# Side-chain changes in a minibinder for a phage head morphogenesis domain

The starting design is a 78-residue, three-helix minibinder modelled against a phage head morphogenesis domain-containing protein from Pseudomonadota. All structures and binding effects described here are calculated and would have to be checked by experiment.

Target sequence: MLSTVKFNSAKVTNAVKADLRANIDKLPEFDGSHFELIYDSALASIQAGRKLSILYQAIIKLAVPSMTKIRAGEIAEFLNNQATAIMEQEQQLALGITHAFWCYSSAPCMAHPKNPSEEEIKQDKAHKAADGKRYEVATGMYLDNSWTLPGRGWGCKCYSRSVIPGLA

Starting binder sequence: QEDKLLEGYKEFKKTQKIFEKYLKEKGNEEGLKFLEKAEKYIDKKMKKEFKDAEKQGEINIQMEEYLLDVLKFILENQ

Predicted structure:
């Protein structure tokens, strides 16, 4: 009965879809002819519970001239993680969860951990320092000069741990 | 912070035991089966993917997602 695939598909709201479209639109590698294939493939990955191979293969199949396998993987991770962070925020709010802890995972918040950019190093450092801090789910945490959520940054692997009312 | 995945797993099991206690007190066998399936899935991922640093972050996200789904189930069946 319980399935990761079906459990995620019910959570993909219009807000999640709009955010996904905006994030695809920001990527310089794609034009209007690519948009719907990438969007549909990203949705499929999200609905399957993070099946990045679906999205990755769709990106590779487009044969964009400057696209590397590494870049395609980074894009797939980004698009899925961005959407998942919003899905989680919406679920938390719908369940009456108002606060959560920012949790730094054991993996660095870098898309390129073997050769990270200066921006990736700064992001990872800031997110590591945020570990264990309580934040309002509706607002997020002010990091990297913006209000953000765990999993929203390029290469971010942080997660949220809900403060569940009545269980503390 | 080196053992963040294990810390997350410990918190997952703690919360799961609280949900289990609540469901048992209510006699909610469907909820208990749902919770058991979520636990088995997470345990399988932990065993399979524990050593992969990139996968560790994914497992933590999955644990949170499952706990929220169990909470939703509990609230919908009160």
């Amino acid at each position: 009965m319980l399935s990761t695939v079906k459990f995620n598909s019910a959570k993909v709201t219009n807000a999640v879809k709009a955010d996904l479209r905006a994030n695809i639109d920001k990527l310089p590698e794609f034009d209007g002819s690519h948009f719907e294939l990438i969007y549909d493939s990203a949705l499929a990955s999200i609905q399957a519970g993070r099946k990045l191979s679906i999205l990755y293969q769709a990106i590779i199949k487009l044969a964009v001239p400057s696209m590397t396998k590494i870049r395609a993987g980074e894009i797939a991770e980004f698009l899925n993680n961005q959407a998942t962070a919003i899905m989680e925020q919406e679920q938390q709010l719908a369940l009456g969860i108002t606060h959560a802890f920012w949790c730094y995972s054991s993996a660095p918040c870098m898309a390129h951990p073997k050769n990270p950019s200066e921006e990736e190093i700064k992001q990872d450092k800031a997110h590591k320092a945020a570990d264990g801090k309580r934040y309002e789910v509706a607002t997020g945490m002010y990091l990297d000069n913006s209000w953000t959520l765990p999993g929203r940054g390029w290469g971010c692997k942080c997660y949220s741990r809900s403060v569940i009312p009545g269980l503390a | 912070q080196e053992d963040k995945l294990l810390e997350g797993y410990k918190e997952f099991k703690k919360t799961q035991k609280i949900f289990e206690k609540y469901l048992k007190e209510k006699g909610n066998e469907e909820g208990l089966k749902f919770l058991e399936k979520a636990e088995k899935y997470i345990d399988k991922k932990m065993k399979k993917e524990f050593k992969d640093a990139e996968k560790q972050g994914e497992i933590n996200i999955q644990m949170e997602e499952y706990l929220l789904d169990v909470l939703k189930f509990i609230l919908e069946n009160q």

Helix 3 of the binder supplies most of the interface. Its N60 and E64 lie along the target's Y159–S162 strand, while L68, L71, K72 and L75 gather around target L95. Helix 1 reaches target D131 and L167, and helix 2 rests against target L2. Each variant is built on and compared with the baseline, the best design up to that point.

## 1. K4->R, E54->D, Q62->D

Binder K4, in helix 1, touches target S106 and forms a salt bridge with D131. In helix 3, E54 lies near the like-charged target E77, and Q62 has no consistent partner.

Together the mutations are predicted to be highly damaging, and the variant is dropped. It has no reliable bound pose, so the loss cannot be traced to a particular contact.

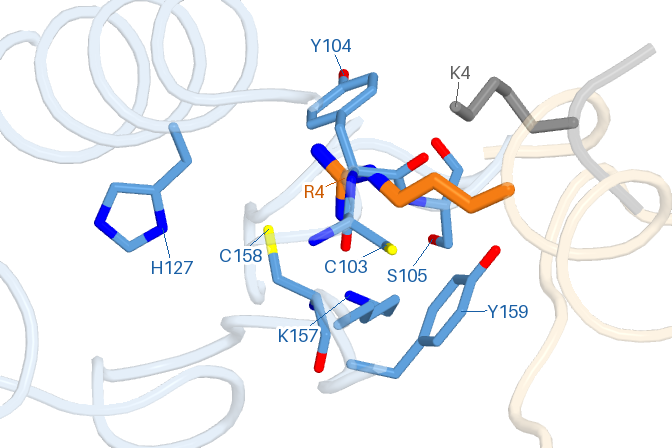
K4->R, overlaid on the earlier design's pose near target Y104, S105 and Y159, with the old side chain gray, the new one orange and target residues blue. In every panel, a dashed line is a polar contact in that particular model; a bond that most other predictions lack is treated as absent in the text.

## 2. F34->S

Binder F34, in helix 2, rests against target L2. Replacing it with serine is predicted to be tolerated, with no clear gain, so the baseline stays.

S34 makes no lasting contact, while binder Y66 picks up target V5. The ring's contact with L2 appears dispensable in this design.

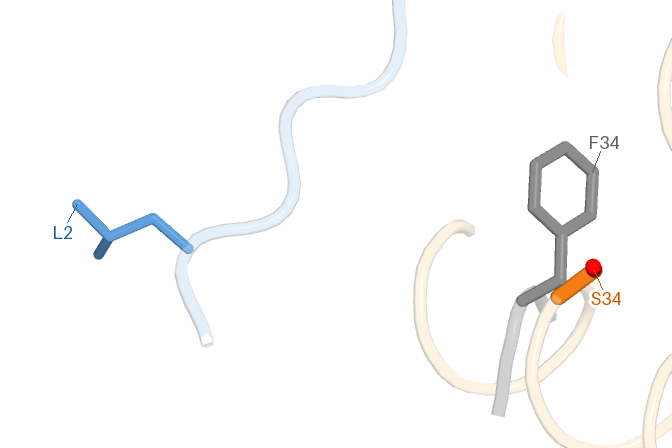
F34->S beside target L2.

## 3. G57->Y

Binder G57, in helix 3, only grazes target S105. With tyrosine here, the modelled interaction gets stronger, and the variant becomes the baseline.

Y57 lies against target S105 and K157, probably filling space that glycine leaves empty. Elsewhere, binder E65 gains a salt bridge with target K11.

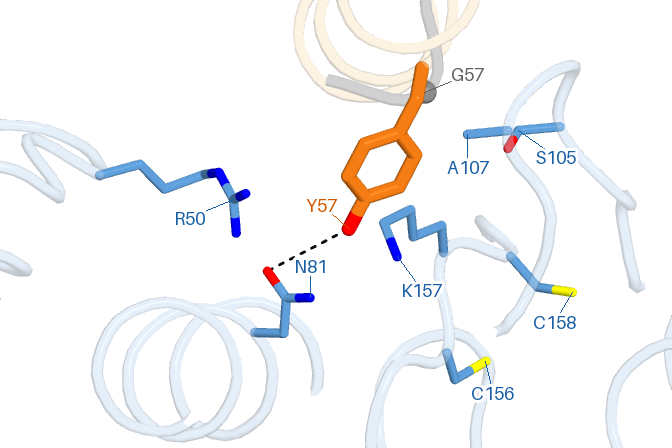
G57->Y among target R50, S105, K157 and C158.

## 4. Q1->L, F19->W, L68->H

The binder's N-terminal Q1 touches target S106, F19 in helix 1 meets L167, and L68 sits against Q91, Q92 and L95. The variant underperforms badly in silico and is discarded.

W19 reaches target I164 as well as L167, and H68 hydrogen-bonds to E88, Q91 and S162. However, L1 makes little contact, and binder D69 loses its hydrogen bond to target Q91. A polar ring may fit poorly in leucine's place, although its effect is not isolated.

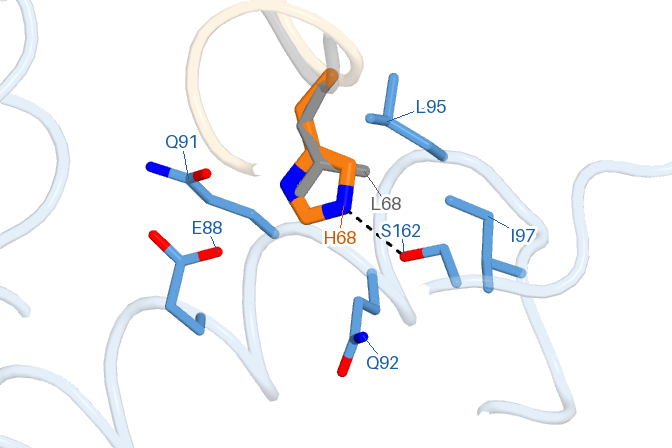
L68->H near target E88, Q91, L95 and S162.

## 5. K4->E, D69->K, L71->K

Binder K4 pairs with target D131, D69 pairs with K11 and hydrogen-bonds to Q91, and L71 contacts L95 and I164. The combination is predicted to impair binding severely and is not kept.

No dependable pose emerges. Plausibly, the charge reversals turn both salt bridges into repulsions, while K71 brings a charge to a hydrophobic patch.

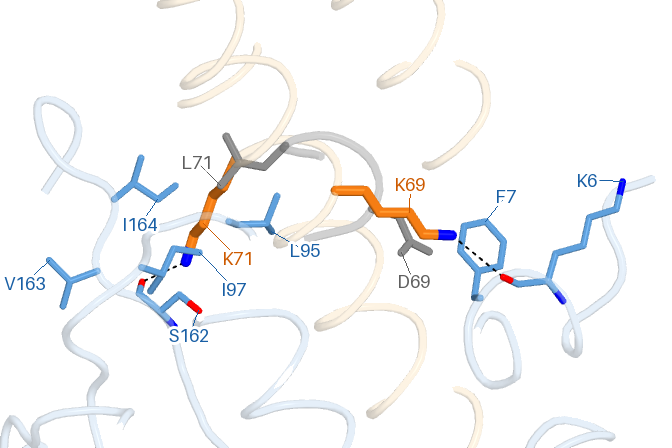
L71->K and D69->K near target F7, L95, I97 and I164.

## 6. E11->D, F34->W, L71->A

Binder E11, in helix 1, lies against target R161, F34 against L2 and T4, and L71 against L95 and I164. The modelled interaction gets much weaker, leaving the baseline in place.

D11 forms a salt bridge with target R161 and W34 hydrogen-bonds to the S3 backbone, but A71 scarcely reaches leucine's partners. Lost hydrophobic packing is a likely contributor, though the three effects cannot be separated.

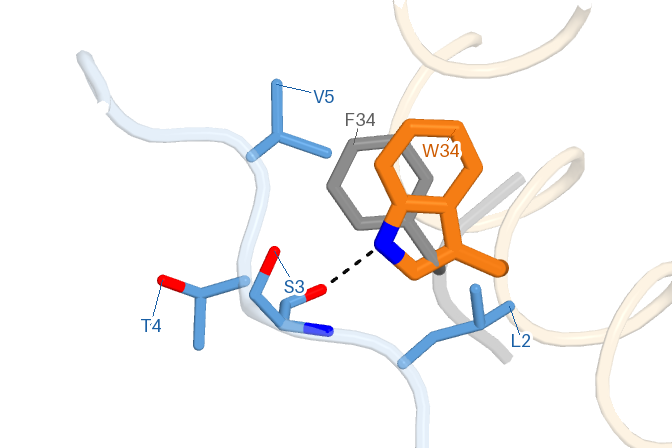
F34->W beside target L2, S3, T4 and V5.

## 7. Y22->K, N60->I, L71->Y

Binder Y22, in helix 1, has no regular target contact. N60 touches and hydrogen-bonds to target Y159, and L71 meets L95 and I164. This set is predicted to strengthen binding and is carried forward.

K22 also stays clear of the target, and I60 keeps the Y159 contact without the hydrogen bond. Y71 spans target L95, I97, I164 and P165. Broader hydrophobic coverage could explain the gain, but no mutation can be credited alone.

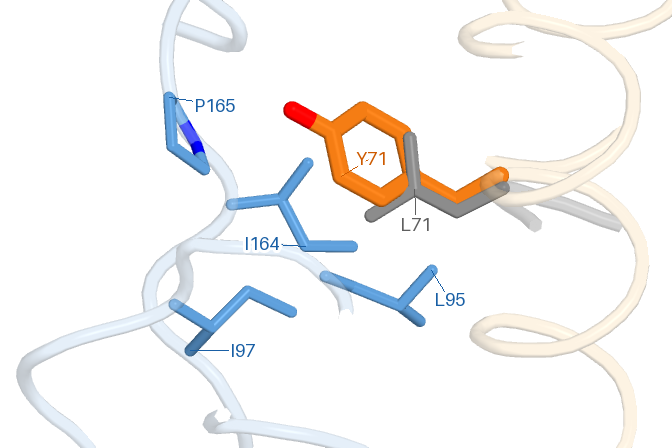
L71->Y with target L95, I97, I164 and P165.

## 8. I18->K, F19->L, Q62->D

In helix 1, binder I18 touches target L167, and F19 touches both I164 and L167. Q62 still lacks a partner. The changes are predicted to weaken binding and are set aside.

K18 adds a hydrogen bond to the target A168 backbone and D62 a salt bridge with K6, while L19 loses I164. The new polar contacts may not make up for reduced hydrophobic packing.

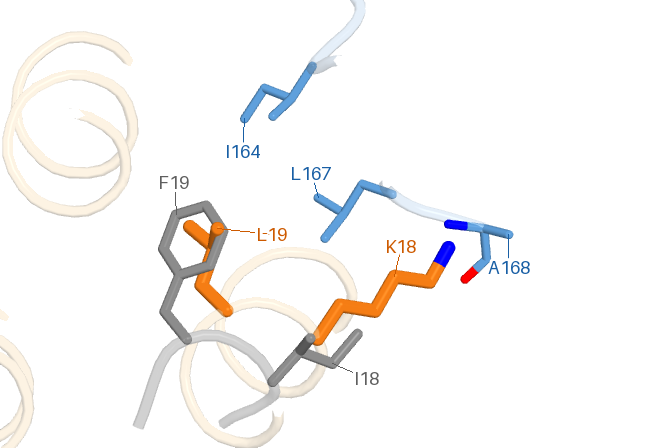
I18->K and F19->L near target I164, L167 and A168.

## 9. Q1->A, K37->E, I60->L

Binder Q1 now hydrogen-bonds to target S105, K37 in helix 2 brushes L2 and V5, and I60 rests on Y159. The variant outperforms the baseline in silico and replaces it.

A1 and E37 make only marginal contact, whereas L60 touches target S105 as well as Y159. Binder A53 and E54 also gain contacts with target A107 and K157, respectively. Leucine may seat this part of helix 3 better, though it is not tested alone.

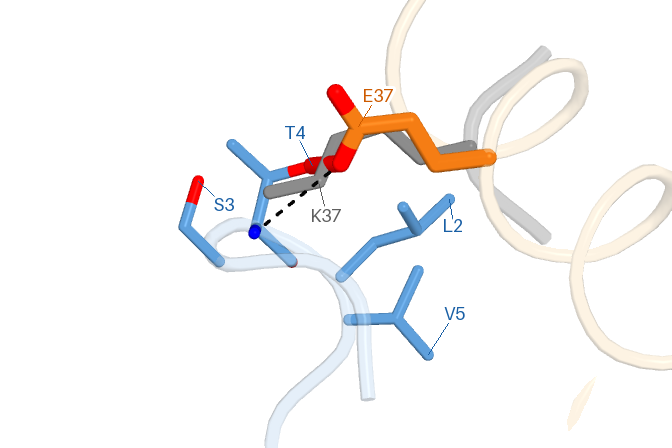
K37->E near target L2, S3, T4 and V5.

## 10. L68->Y

Binder L68 occupies a site bordered by target Q91, Q92 and L95. Tyrosine is predicted to be strongly damaging here, so leucine stays.

Y68 adds contacts with target E88 and I97 and a hydrogen bond to Q92. Yet binder D69 loses its bond to target Q91, and Y57 its bond to the C158 backbone. The bulky ring probably shifts helix 3, disturbing contacts several turns away.

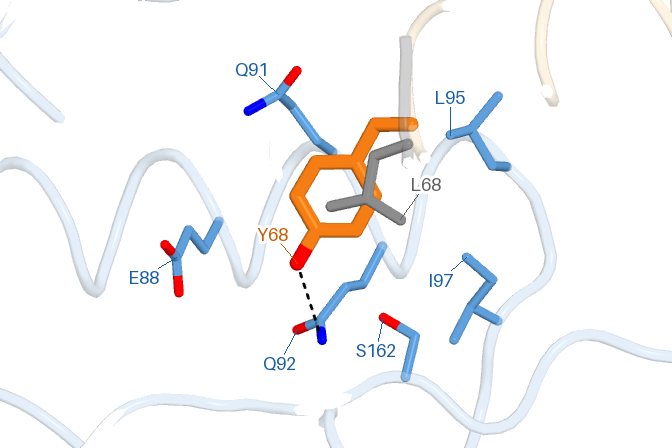
L68->Y among target E88, Q91, Q92, L95 and I97.

## 11. K4->R, L32->I, K72->Q

Binder K4 pairs with target D131, L32 in helix 2 has no stable target contact, and K72 lies against L95. Predicted binding is essentially unchanged, and the baseline is retained.

R4 preserves the salt bridge and reaches target Y104, S105 and Y159. Q72 keeps L95 and hydrogen-bonds to Q91, while I32 remains out of contact. Arginine's acceptability here hints that the aspartates caused the loss in variant 1, although the baselines differ.

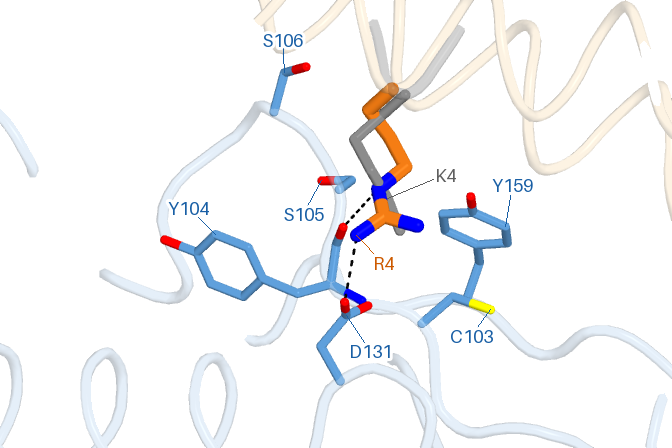
K4->R near target Y104, S105, D131 and Y159.

## 12. F19->L, E58->D, K72->Q

Binder F19 covers target I164 and L167, E58 in helix 3 forms a salt bridge with R50, and K72 touches L95. The modelled interaction gets weaker, and the mutations are not adopted.

D58 keeps the salt bridge, and Q72 behaves as in variant 11. L19 again loses target I164, and binder L68 loses L95. F19->L is shared with variant 8, making it a reasonable but unproven cause.

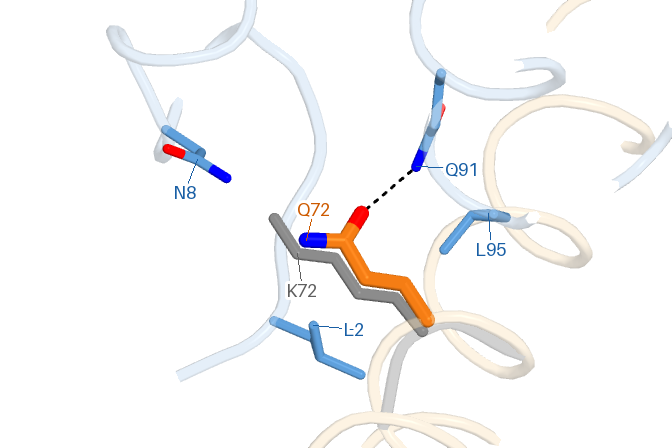
K72->Q near target Q91 and L95.

## 13. F19->Q, E65->D, L68->F

Binder F19 contacts target I164 and L167, E65 in helix 3 now pairs with R50, and L68 meets Q91, Q92 and L95. The trio is predicted to weaken binding sharply and is rejected.

Q19 loses target I164, and D65 gives up R50 and sits near the like-charged E88. F68 gains I97, but the bond from binder Y57 to target C158 disappears, as in variant 10. This again suggests crowding by a ring at 68, though all three mutations may contribute.

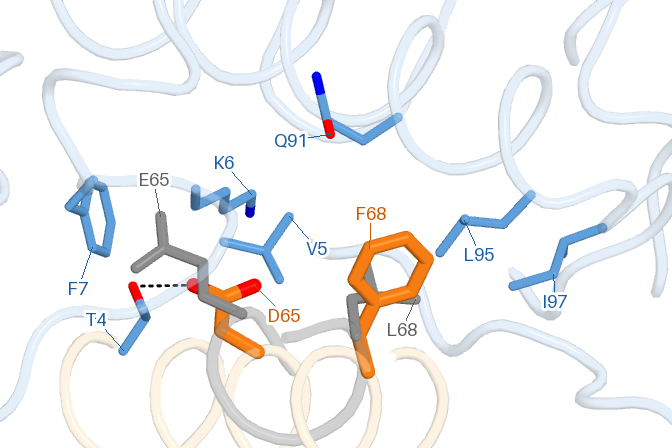
L68->F and E65->D near target T4, K6, Q91, L95 and I97.

## 14. Y57->Q

Binder Y57 lies against target S105, K157 and C158 and hydrogen-bonds to the C158 backbone. Glutamine is predicted to impair binding, so tyrosine is kept.

Q57 still touches S105 and K157 but bonds to the K157 backbone instead. Binder A53 loses target A107, and E54 loses its salt bridge with K157. The ring probably both fills this site and helps position the neighbouring turn.

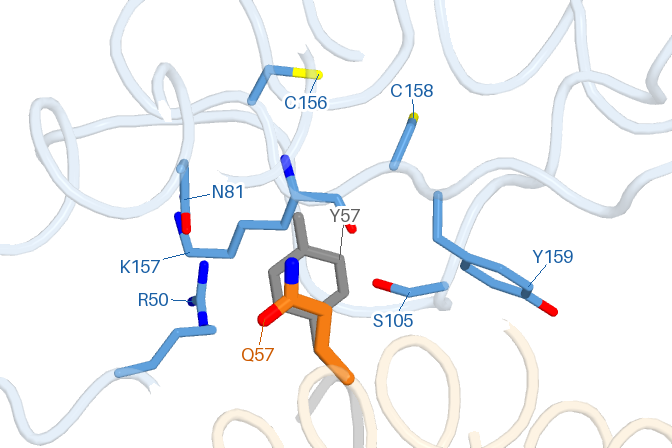
Y57->Q among target S105, K157 and C158.

## 15. F19->Y, Y57->T, E64->Y

Binder F19 meets target I164 and L167, and Y57 meets S105, K157 and C158. E64, although close to the acidic E88, lies along S160 and R161 and hydrogen-bonds to S162, including its backbone. The variant underperforms by a wide margin in silico, and the baseline stands.

Y19 loses target I164, T57 reaches only S105, and Y64 touches Y159 and R161 without the S162 bonds. With all three sites disrupted, their separate costs are unknown.

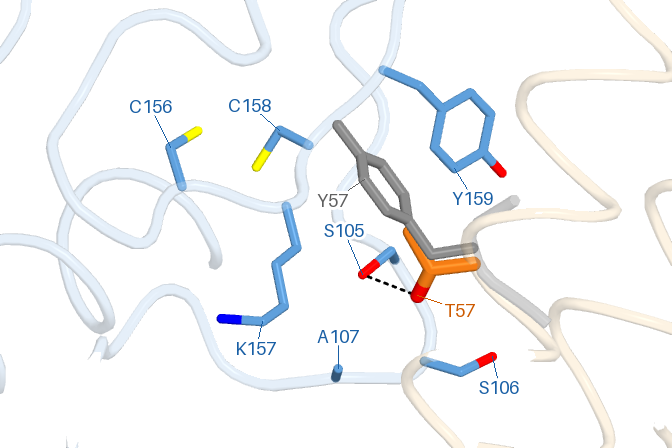
Y57->T near target S105, K157 and C158.

## 16. I18->V, L68->H, Y71->R

Binder I18 touches target L167, L68 sits against Q91, Q92 and L95, and Y71 covers L95, I97, I164 and P165. These mutations are predicted to impair binding greatly and are not retained.

V18 keeps L167, H68 repeats its hydrogen bonds from variant 4, and R71 trades packing against L95 for a bond to its backbone. Binder Y57 again loses target C158. A ring at 68 and a charge on the hydrophobic patch are both plausible causes.

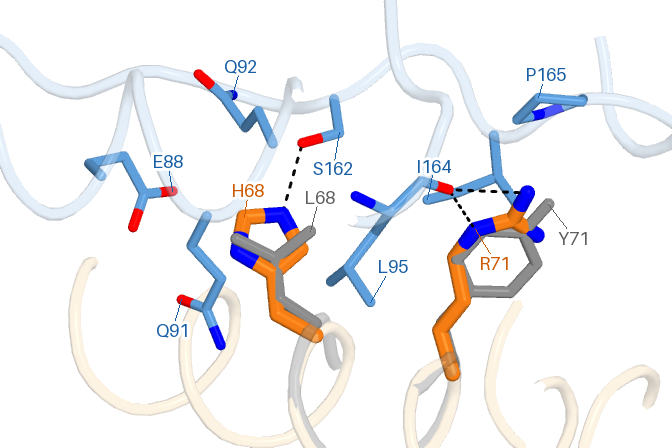
L68->H and Y71->R near target E88, Q91, L95, I164 and P165.

## Final design and target preferences

The best design is variant 9, which carries Q1->A, Y22->K, K37->E, G57->Y, N60->L and L71->Y relative to the start. It is predicted to bind far better than the starting design, with a confidently modelled interface.

Final binder sequence: AEDKLLEGYKEFKKTQKIFEKKLKEKGNEEGLKFLEEAEKYIDKKMKKEFKDAEKQYEILIQMEEYLLDVYKFILENQ

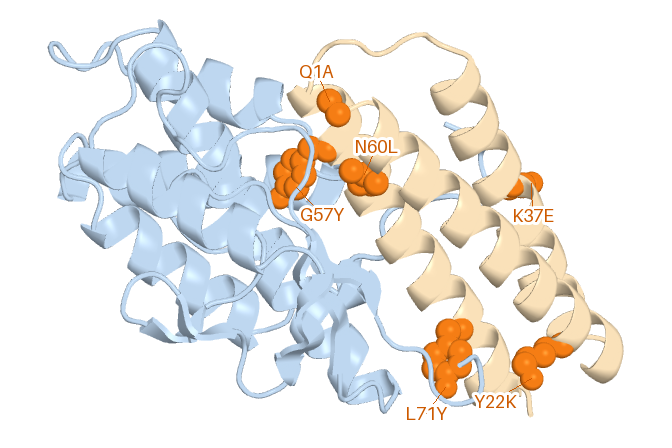
The final complex, with the target pale blue, the binder pale orange and side chains that differ from the start shown as orange spheres.

The predictions favor an interface carried by binder helix 3. Single mutations give the clearest support to tyrosine at 57, against target S105, K157 and C158, and to leucine at 68, beside Q91, Q92 and L95. Combined mutations suggest leucine at 60 against target Y159, tyrosine at 71 over L95, I97, I164 and P165, and phenylalanine at 19 against I164 and L167.

The favored polar contacts, also inferred from combinations, are a positive residue at binder position 4 facing target D131, glutamate at 64 bonding to S162, and aspartate at 69 facing K11 and Q91. Binder E54 pairs with target K157, and E58 and E65 with R50, while position 34 appears to matter little.

The predictions argue against rings at 68, smaller side chains at 57, small or charged residues at 71, and charge reversals at 4 and 69. Added hydrogen bonds or salt bridges do not reliably improve predicted binding when they come at the expense of existing packing.